# Editing a helical minibinder against a bacterial GntR-type domain

A protein surface rich in charged side chains poses an awkward problem, because a binder must compensate for the water it strips from them while also finding something nonpolar to rest against. The site studied here, on a bacterial HTH gntR-type domain-containing protein, mixed arginines and carboxylates with a few aromatic rings. Computation alone supplied the structures and decided whether each change strengthened, weakened or maintained binding; nothing was measured.

Target sequence: MHIQLDFRSGQPIYLQIVEQIRQMVVSGELRPGDQLPTIRQLATDLRVNFNTVARAYRLLDEAGLISTQHGRGTYVWEAPSTESPQQLRWQGLEGLMNYCIQEALRLGYATGEIRQAFEGQLKTTEERDYDEEERG

Starting binder sequence: PPEGEQTEAELREDLEEARLQLEHKIRRYKRFLRNAREKVEEFREEAPGMSPEERERKRRELEEKIAAQIAVFKRIIGEAIAYIRKLERKLQ

This is the structural model for those sequences.
Amino acid sequence: MHIQLDFRSGQPIYLQIVEQIRQMVVSGELRPGDQLPTIRQLATDLRVNFNTVARAYRLLDEAGLISTQHGRGTYVWEAPSTESPQQLRWQGLEGLMNYCIQEALRLGYATGEIRQAFEGQLKTTEERDYDEEERG
Amino acid sequence: PPEGEQTEAELREDLEEARLQLEHKIRRYKRFLRNAREKVEEFREEAPGMSPEERERKRRELEEKIAAQIAVFKRIIGEAIAYIRKLERKLQ
Repeated sequence: MHIQLDFRSGQPIYLQIVEQIRQMVVSGELRPGDQLPTIRQLATDLRVNFNTVARAYRLLDEAGLISTQHGRGTYVWEAPSTESPQQLRWQGLEGLMNYCIQEALRLGYATGEIRQAFEGQLKTTEERDYDEEERG
Repeated sequence: PPEGEQTEAELREDLEEARLQLEHKIRRYKRFLRNAREKVEEFREEAPGMSPEERERKRRELEEKIAAQIAVFKRIIGEAIAYIRKLERKLQ
């Protein structure tokens, strides 16, 4: 497994880890049952904080792509065969949203503050996409 | 450097993460069970339109897939609990 971080991209490092592991699973480079490094080993290899990798692994686990097995090992999880691609896609979004909400609550933000911030960010994103299409 | 031996700070870090992972695994298991019940109900709604042989074959396939996945979840959760207890013993 090879992960290449871009510290100049503006994307948070933990999301770069998530996206690259997700792409390896989708491409078949990582297959169900393949073992990933421990959080500490990957953090050492990438020269990032333990919590950065831990956040990435929790997000991938919430999305149903990886799972911890045999204590210290983390493995690629097989998608449930009983679920449609649309159900899996929706579950991934729910997982991402739940993770962000729980992190904000842990930091002390109220649900109303979270809602307002989320709605504001969506509006900003929609305005940016509209402007890019017109100026395109 | 003694890289094979974990410091107490590293053990506490691993234990905290393992506890979060266990909570997360349990949430995933509950979500899977909810989705499995929905799939069984969908099958029950579709079953009258099937031949008896097709209905029985699809029922068996669905139950076998659900049972296999439950076994995997239970194994993973059990191993996570055992791992947490191993770390707790190292910190005593």

The 92-residue minibinder met the target with two helices. Its first helix ran past target residues R40, F50, R58, D61 and E62, and its second reached target G71, W77 and T82. Each mutant was built from, and compared with, the best design so far, called the incumbent. Edited positions always belong to the binder.

## E10K and R28K

Binder E10 lay against target R40 and hydrogen-bonded to it through the backbone. Binder R28 packed on target W77 and held D61 by both side chain and backbone. With lysine at both positions, predicted affinity decreased, and no reliable pose emerged. Lysine may have been repelled by R40 or may have lacked arginine's multiple hydrogen-bond donors; the pairing left this unresolved.

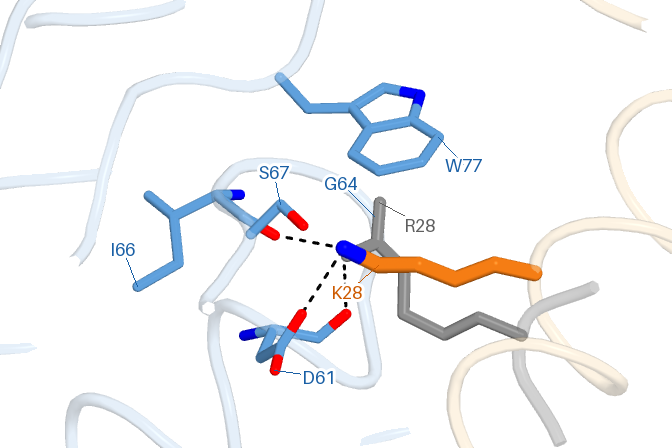
R28K near target D61, I66 and W77, with the old side chain gray, the new one orange and target residues blue. In every panel, a dashed line is a polar contact in that particular model; the text counts only contacts that most of the models share.

## E17Y and L62S

Binder E17 formed a salt bridge with target R58 and rested on I39 and F50, whereas binder L62 had no consistent partner. Predicted affinity was lower for this mutant, whose placement was uncertain. Tyrosine removed a charge and added bulk, either of which could have contributed.

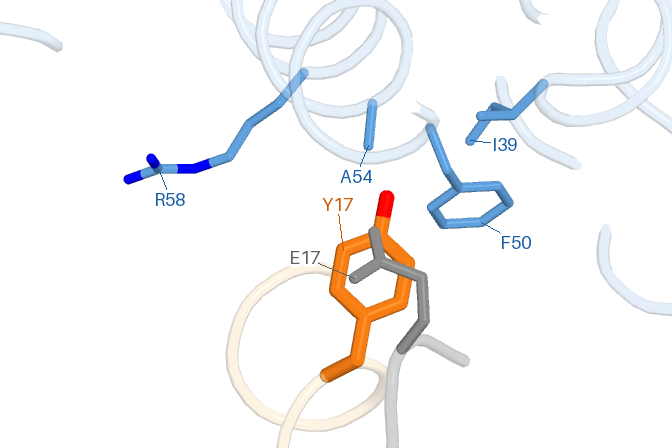
E17Y among target I39, F50, A54 and R58.

## E17R and E79G

The glutamate paired with target R58 became arginine, and binder E79, which grazed target Q69 and H70, became glycine. Predicted affinity fell, with no dependable binding mode. A positive charge beside R58 and a helix-destabilizing glycine were both plausible liabilities.

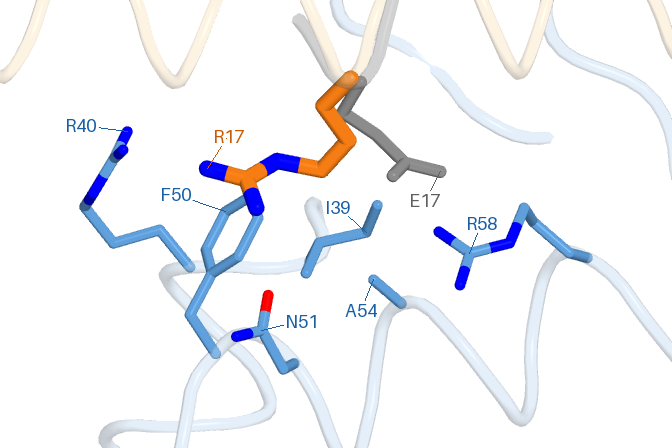
E17R near target I39, F50 and R58, with the mutant superposed on the incumbent's pose.

## E17F and K25L

These edits replaced two salt-bridging residues, binder E17 opposite target R58 and binder K25 opposite target D61. The result was lower predicted affinity and an unresolved pose. Nonpolar side chains presumably left both target charges poorly compensated.

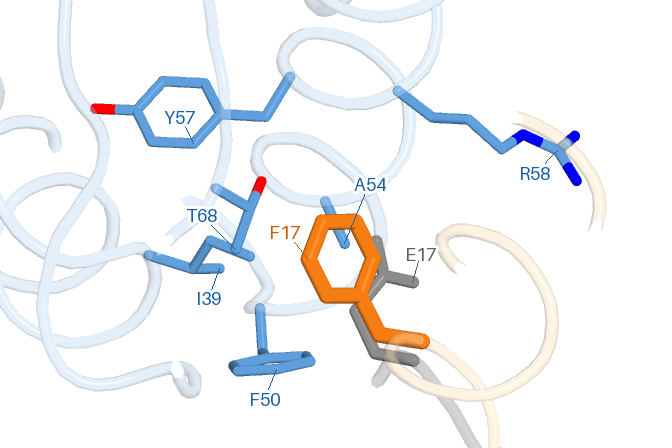
E17F near target I39, F50, Y57 and R58.

## E17Y and L20V

Tyrosine again replaced E17, while valine shortened binder L20; both original residues contacted target R58. Predicted affinity decreased, and the model could not place the binder with confidence. Every large replacement at position 17 had now fared poorly, suggesting limited room, although none had been tested alone.

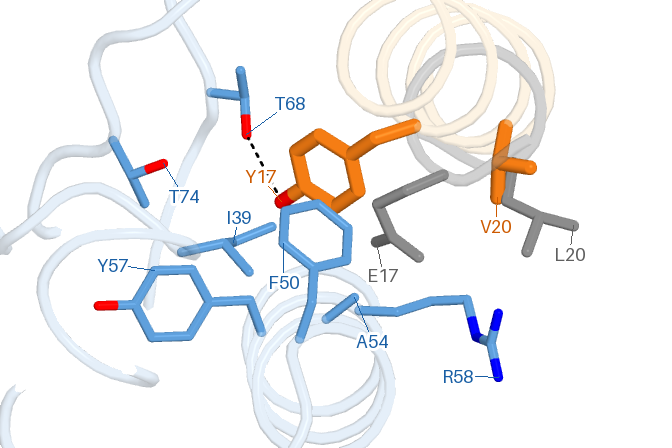
E17Y and L20V near target I39, F50, Y57 and R58.

## Q21H and E79L

Binder Q21 only brushed target R58, D61 and T68, and binder E79 was similarly peripheral to target Q69 and H70. This mutant had lower predicted affinity and no trustworthy pose. Such slight starting contacts did not explain the loss.

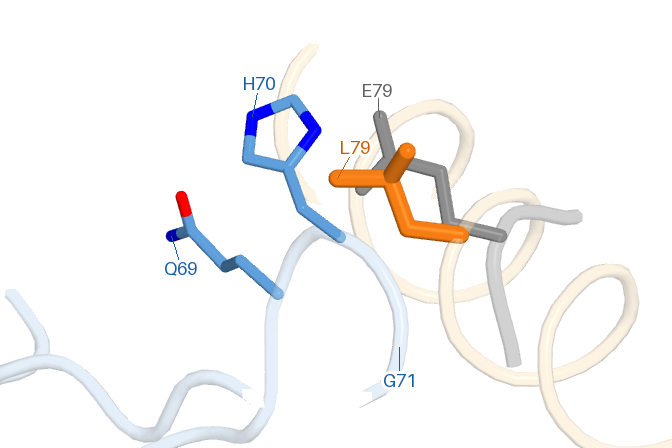
E79L beside target Q69, H70 and G71, with the mutant superposed on the incumbent's pose.

## A80Y

Binder A80, in the second helix, had no stable contact with the target. Replacing it with tyrosine increased predicted affinity greatly, and the mutant became the incumbent. Y80 hydrogen-bonded to the backbone of target T68 and packed against target Q69 and H70. Elsewhere, binder R27 engaged target E62 and N98, and binder F32 met target P80. The long ring and its hydroxyl probably bridged a gap that alanine could not, helping to seat both helices.

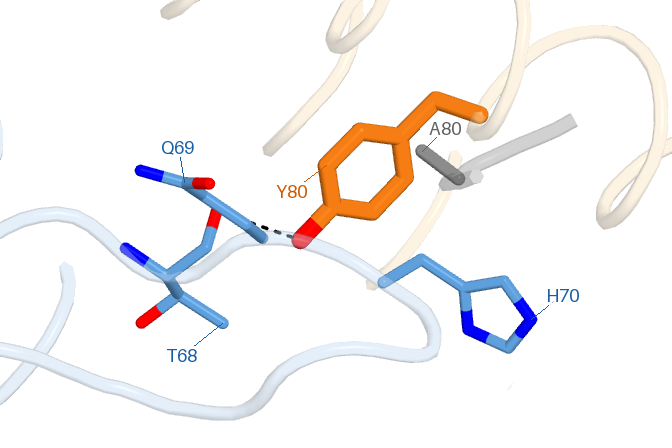
A80Y beside target T68, Q69 and H70.

## L20D and F32L

In the new incumbent, binder L20 lay on target R58 and R106, and binder F32 on target P80 and E83. Predicted affinity was much lower after these edits. D20 made a salt bridge with R58, but L32 only skimmed target T82. Although binder Q69 gained a hydrogen bond to T82, binder R28 left target W77, and binder R31 and R34 lost target E94. The new ion pair apparently could not repay the lost packing.

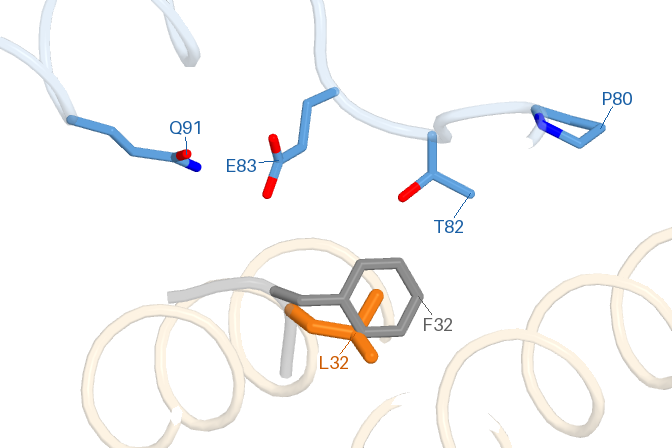
F32L near target P80, T82, E83 and Q91.

## Q6F and R27K

Binder Q6, in a loop, scarcely reached target R40; binder R27 paired with target E62 and lay against N98. A sharp decrease in predicted affinity followed, without a reliable pose. Lysine may have reproduced arginine's contacts poorly, but the added phenylalanine could also have been responsible.

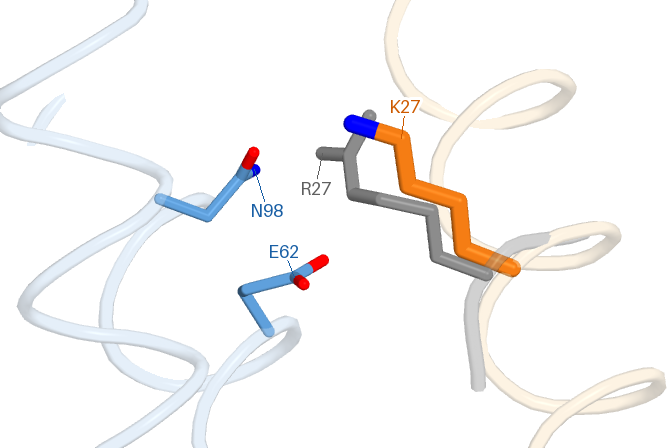
R27K near target E62 and N98.

## Y83D

Binder Y83 packed against target H70. Aspartate alone made predicted affinity far lower and left the binding mode uncertain. A short, charged side chain probably could not replace the broad surface that the ring offered the histidine.

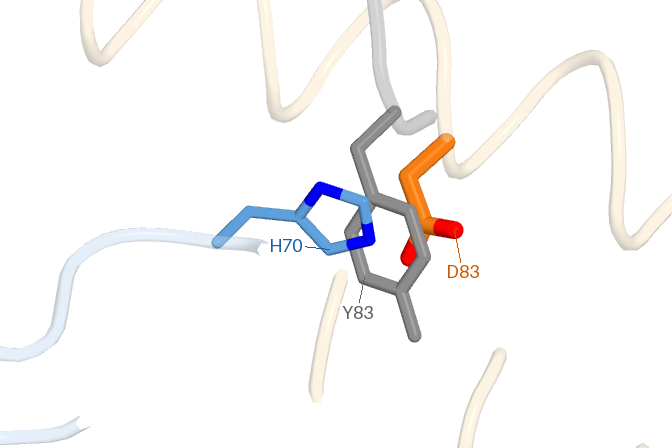
Y83D beside target H70.

## H24G and E79W

Binder H24 rested on target D61 and E62 and hydrogen-bonded to the latter, while binder E79 now formed a salt bridge with target R72. Predicted affinity dropped steeply, and no convincing pose was found. Glycine removed a central side chain and tryptophan removed a charge, so either might have sufficed.

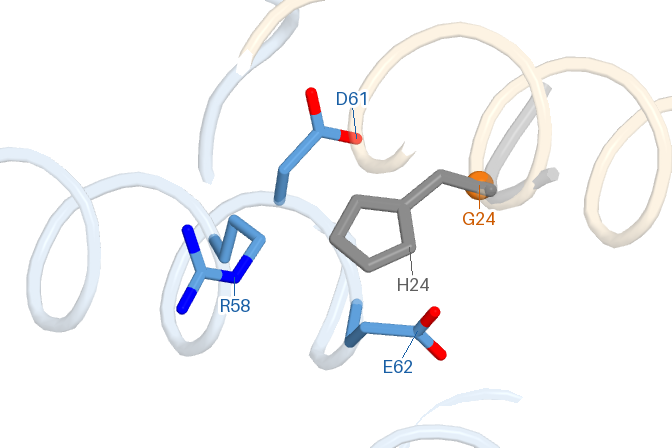
H24G near target R58, D61 and E62, with the mutant superposed on the incumbent's pose.

## Q21M and L62V

Binder Q21 packed on target T68, and binder L62 on target T82. Predicted affinity was higher, and both edits were carried forward. M21 lay against target R58 and D61, while V62 nearly withdrew from T82. Binder I66 took up that threonine, binder F73 reached target W77, and binder E17 packed on R58. The gain may have reflected this broader repacking, and neither edit could be credited alone.

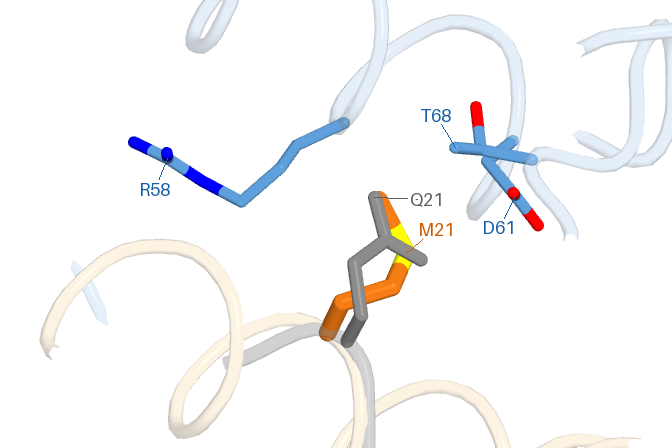
Q21M near target R58, D61 and T68.

## L20I and R28Y

Binder L20 covered target R58 and R106. Binder R28 paired with target D61, touched W77, and hydrogen-bonded to the backbones of target D61 and I66. The mutant showed decreased predicted affinity. I20 kept leucine's partners, whereas Y28 packed on target G64, W77 and Q91 and hydrogen-bonded to W77. Losing arginine's polar network seemed the likelier cost, consistent with the earlier mutant containing R28K.

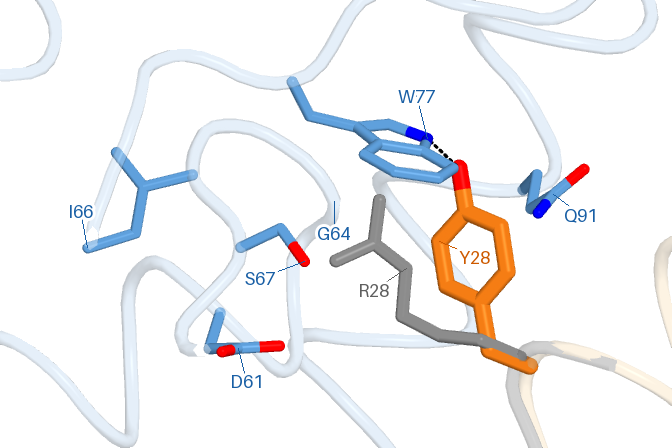
R28Y near target D61, G64, I66, W77 and Q91.

## E17A and N35E

Binder E17 still paired with target R58, and binder N35 hydrogen-bonded to target E83, Q87 and Q91. Here predicted affinity was lower. A17 touched target F50, but E35 had no lasting partner. Binder E10 gained packing on target R40, while binder L20, R27 and R28 each lost a contact. Glutamate, unable to donate hydrogen bonds as asparagine does, may have been repelled by target E83.

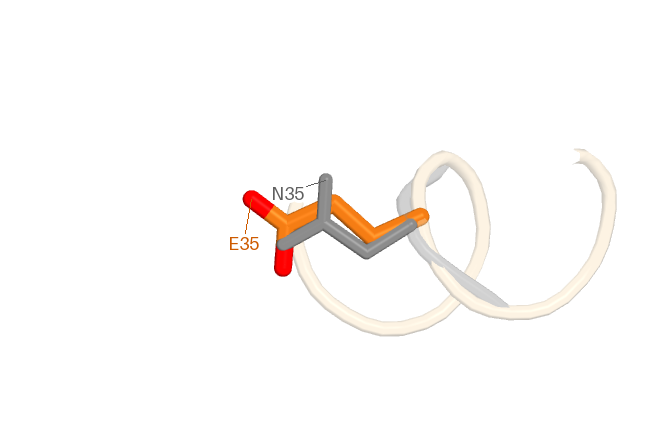
N35E with the incumbent superposed on the mutant's pose and no target residue close enough to be drawn.

## E79F

This edit changed only binder E79, the salt-bridge partner of target R72. Predicted affinity decreased markedly, and the pose became unreliable. Together with the glycine, leucine and tryptophan mutants, this suggested that the position needed its carboxylate, although the first two had preceded the modelled bridge.

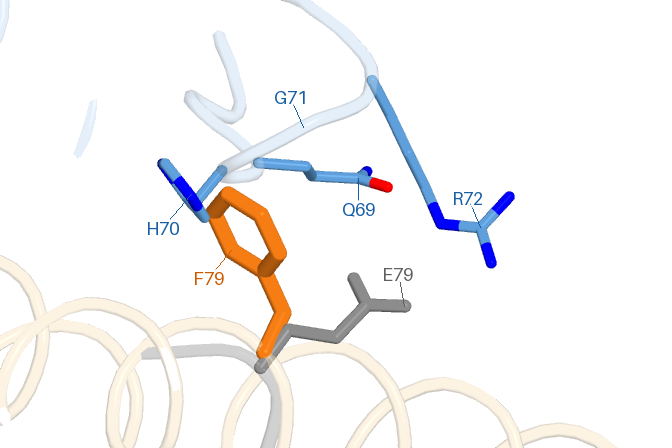
E79F near target Q69, H70 and R72, with the mutant superposed on the incumbent's pose.

## E17N and H24I

Binder E17 packed and paired with target R58, while binder H24 packed on and hydrogen-bonded to target E62. A large increase in predicted affinity made this mutant the incumbent. N17 hydrogen-bonded to R58 and touched target F50, and I24 spread across target R58, D61 and E62. Binder Y80 added packing on target T68, though binder R31 lost its bridge to target E94. A compact amide and a nonpolar surface against the stems of the charged side chains may have fitted better, but their contributions were not separated.

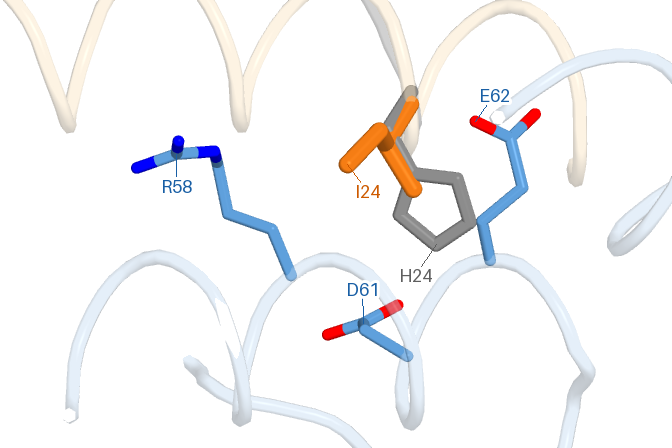
H24I against target R58, D61 and E62.

## K25M and F73M

Binder K25 paired with target D61 and hydrogen-bonded to S67 and the T68 backbone; binder F73 rested on target W77. With two methionines, predicted affinity was much lower. The binder adopted a different pose, with M25 on target E19 and M73 on target R22. As with K25L, removing the amine plausibly loosened an anchor, though the lost ring may also have mattered.

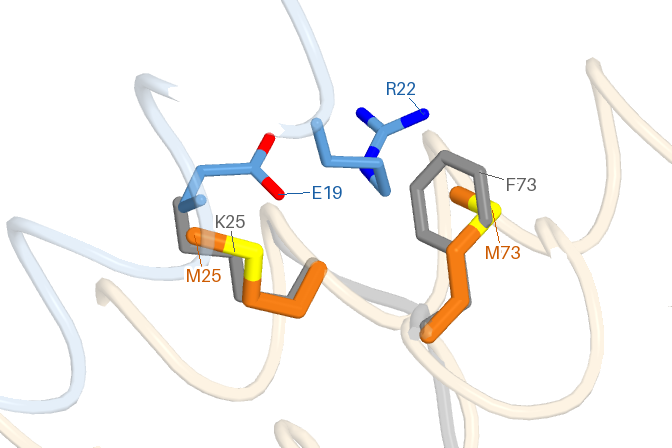
K25M and F73M near target E19 and R22, with the incumbent superposed on the mutant's pose.

## E10Q and M21Q

Binder E10 made only glancing contact with target R40, and binder M21 packed on target R58 and D61. Predicted affinity was essentially unchanged, so the incumbent stayed. Q10 remained marginal, and Q21 kept R58, suggesting that methionine was dispensable in this background.

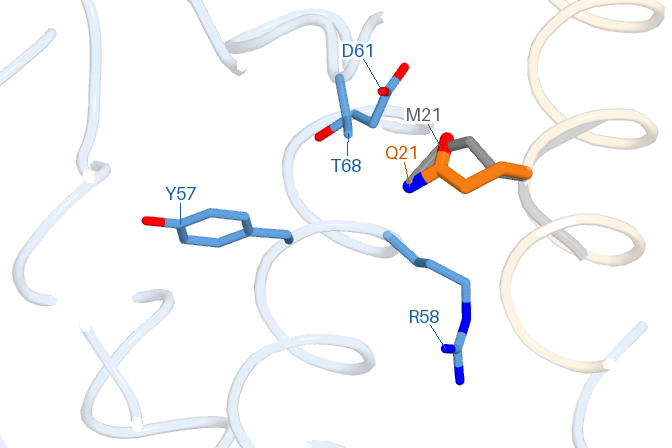
M21Q near target Y57, R58, D61 and T68.

## I24V and Y80A

Binder I24 spanned target R58, D61 and E62, while binder Y80 engaged target T68 and H70. Predicted affinity stayed about level, and the incumbent was retained. V24 kept D61 and E62, A80 hardly reached H70, and binder R75 gained a hydrogen bond to target Q69. These contacts did not fully explain why the once valuable tyrosine could be spared; the intervening edits may have secured the pose without it.

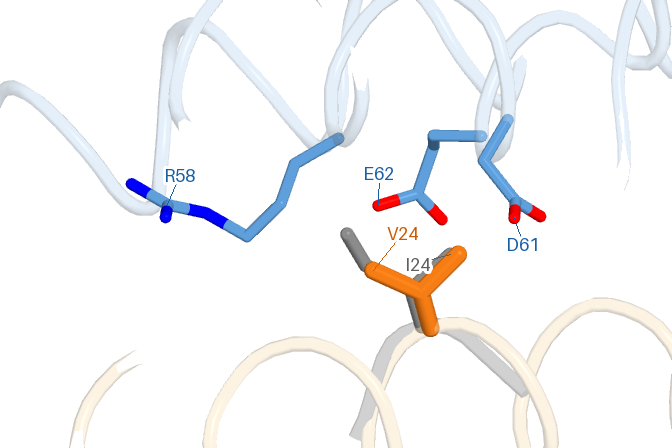
I24V near target R58, D61 and E62.

## The resulting design

The best design carried E17N, Q21M, H24I, L62V and A80Y. Its predicted affinity was far higher than that of the starting binder, and its interface was modelled with confidence.

Final binder sequence: PPEGEQTEAELREDLENARLMLEIKIRRYKRFLRNAREKVEEFREEAPGMSPEERERKRREVEEKIAAQIAVFKRIIGEYIAYIRKLERKLQ

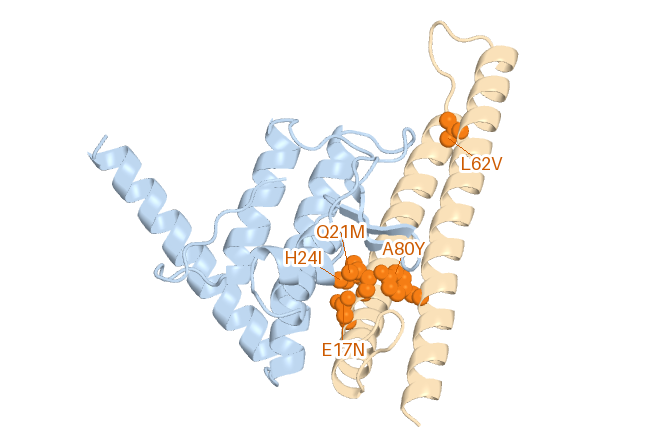
The final complex, with the target pale blue, the binder pale orange and side chains that differ from the start shown as orange spheres.

## What the predictions favored

Around target R58, D61 and E62, the predictions favored a compact polar residue at binder position 17 and aliphatic side chains at 20 and 24, with methionine or glutamine at 21. Binder K25, R27 and R28 supplied positive charge and hydrogen bonds to the two carboxylates and nearby backbone. Binder F32 covered target P80, and binder N35 offered an amide to target E83 and Q91. Most of these preferences rested on paired edits.

Single edits supported the second helix more directly: glutamate at binder 79 opposite target R72, and tyrosine at binder 83 against target H70. Tyrosine at binder 80 helped greatly at first but later appeared dispensable.

The predictions disfavored bulky residues at binder 17, glycine at 24, acids at 20, 35 or 83, and replacement of the charged anchors at 25, 27, 28 and 79, even lysine for arginine. Overall, they favored nonpolar packing along the stems of the target's charged residues, provided that the charged tips kept polar partners.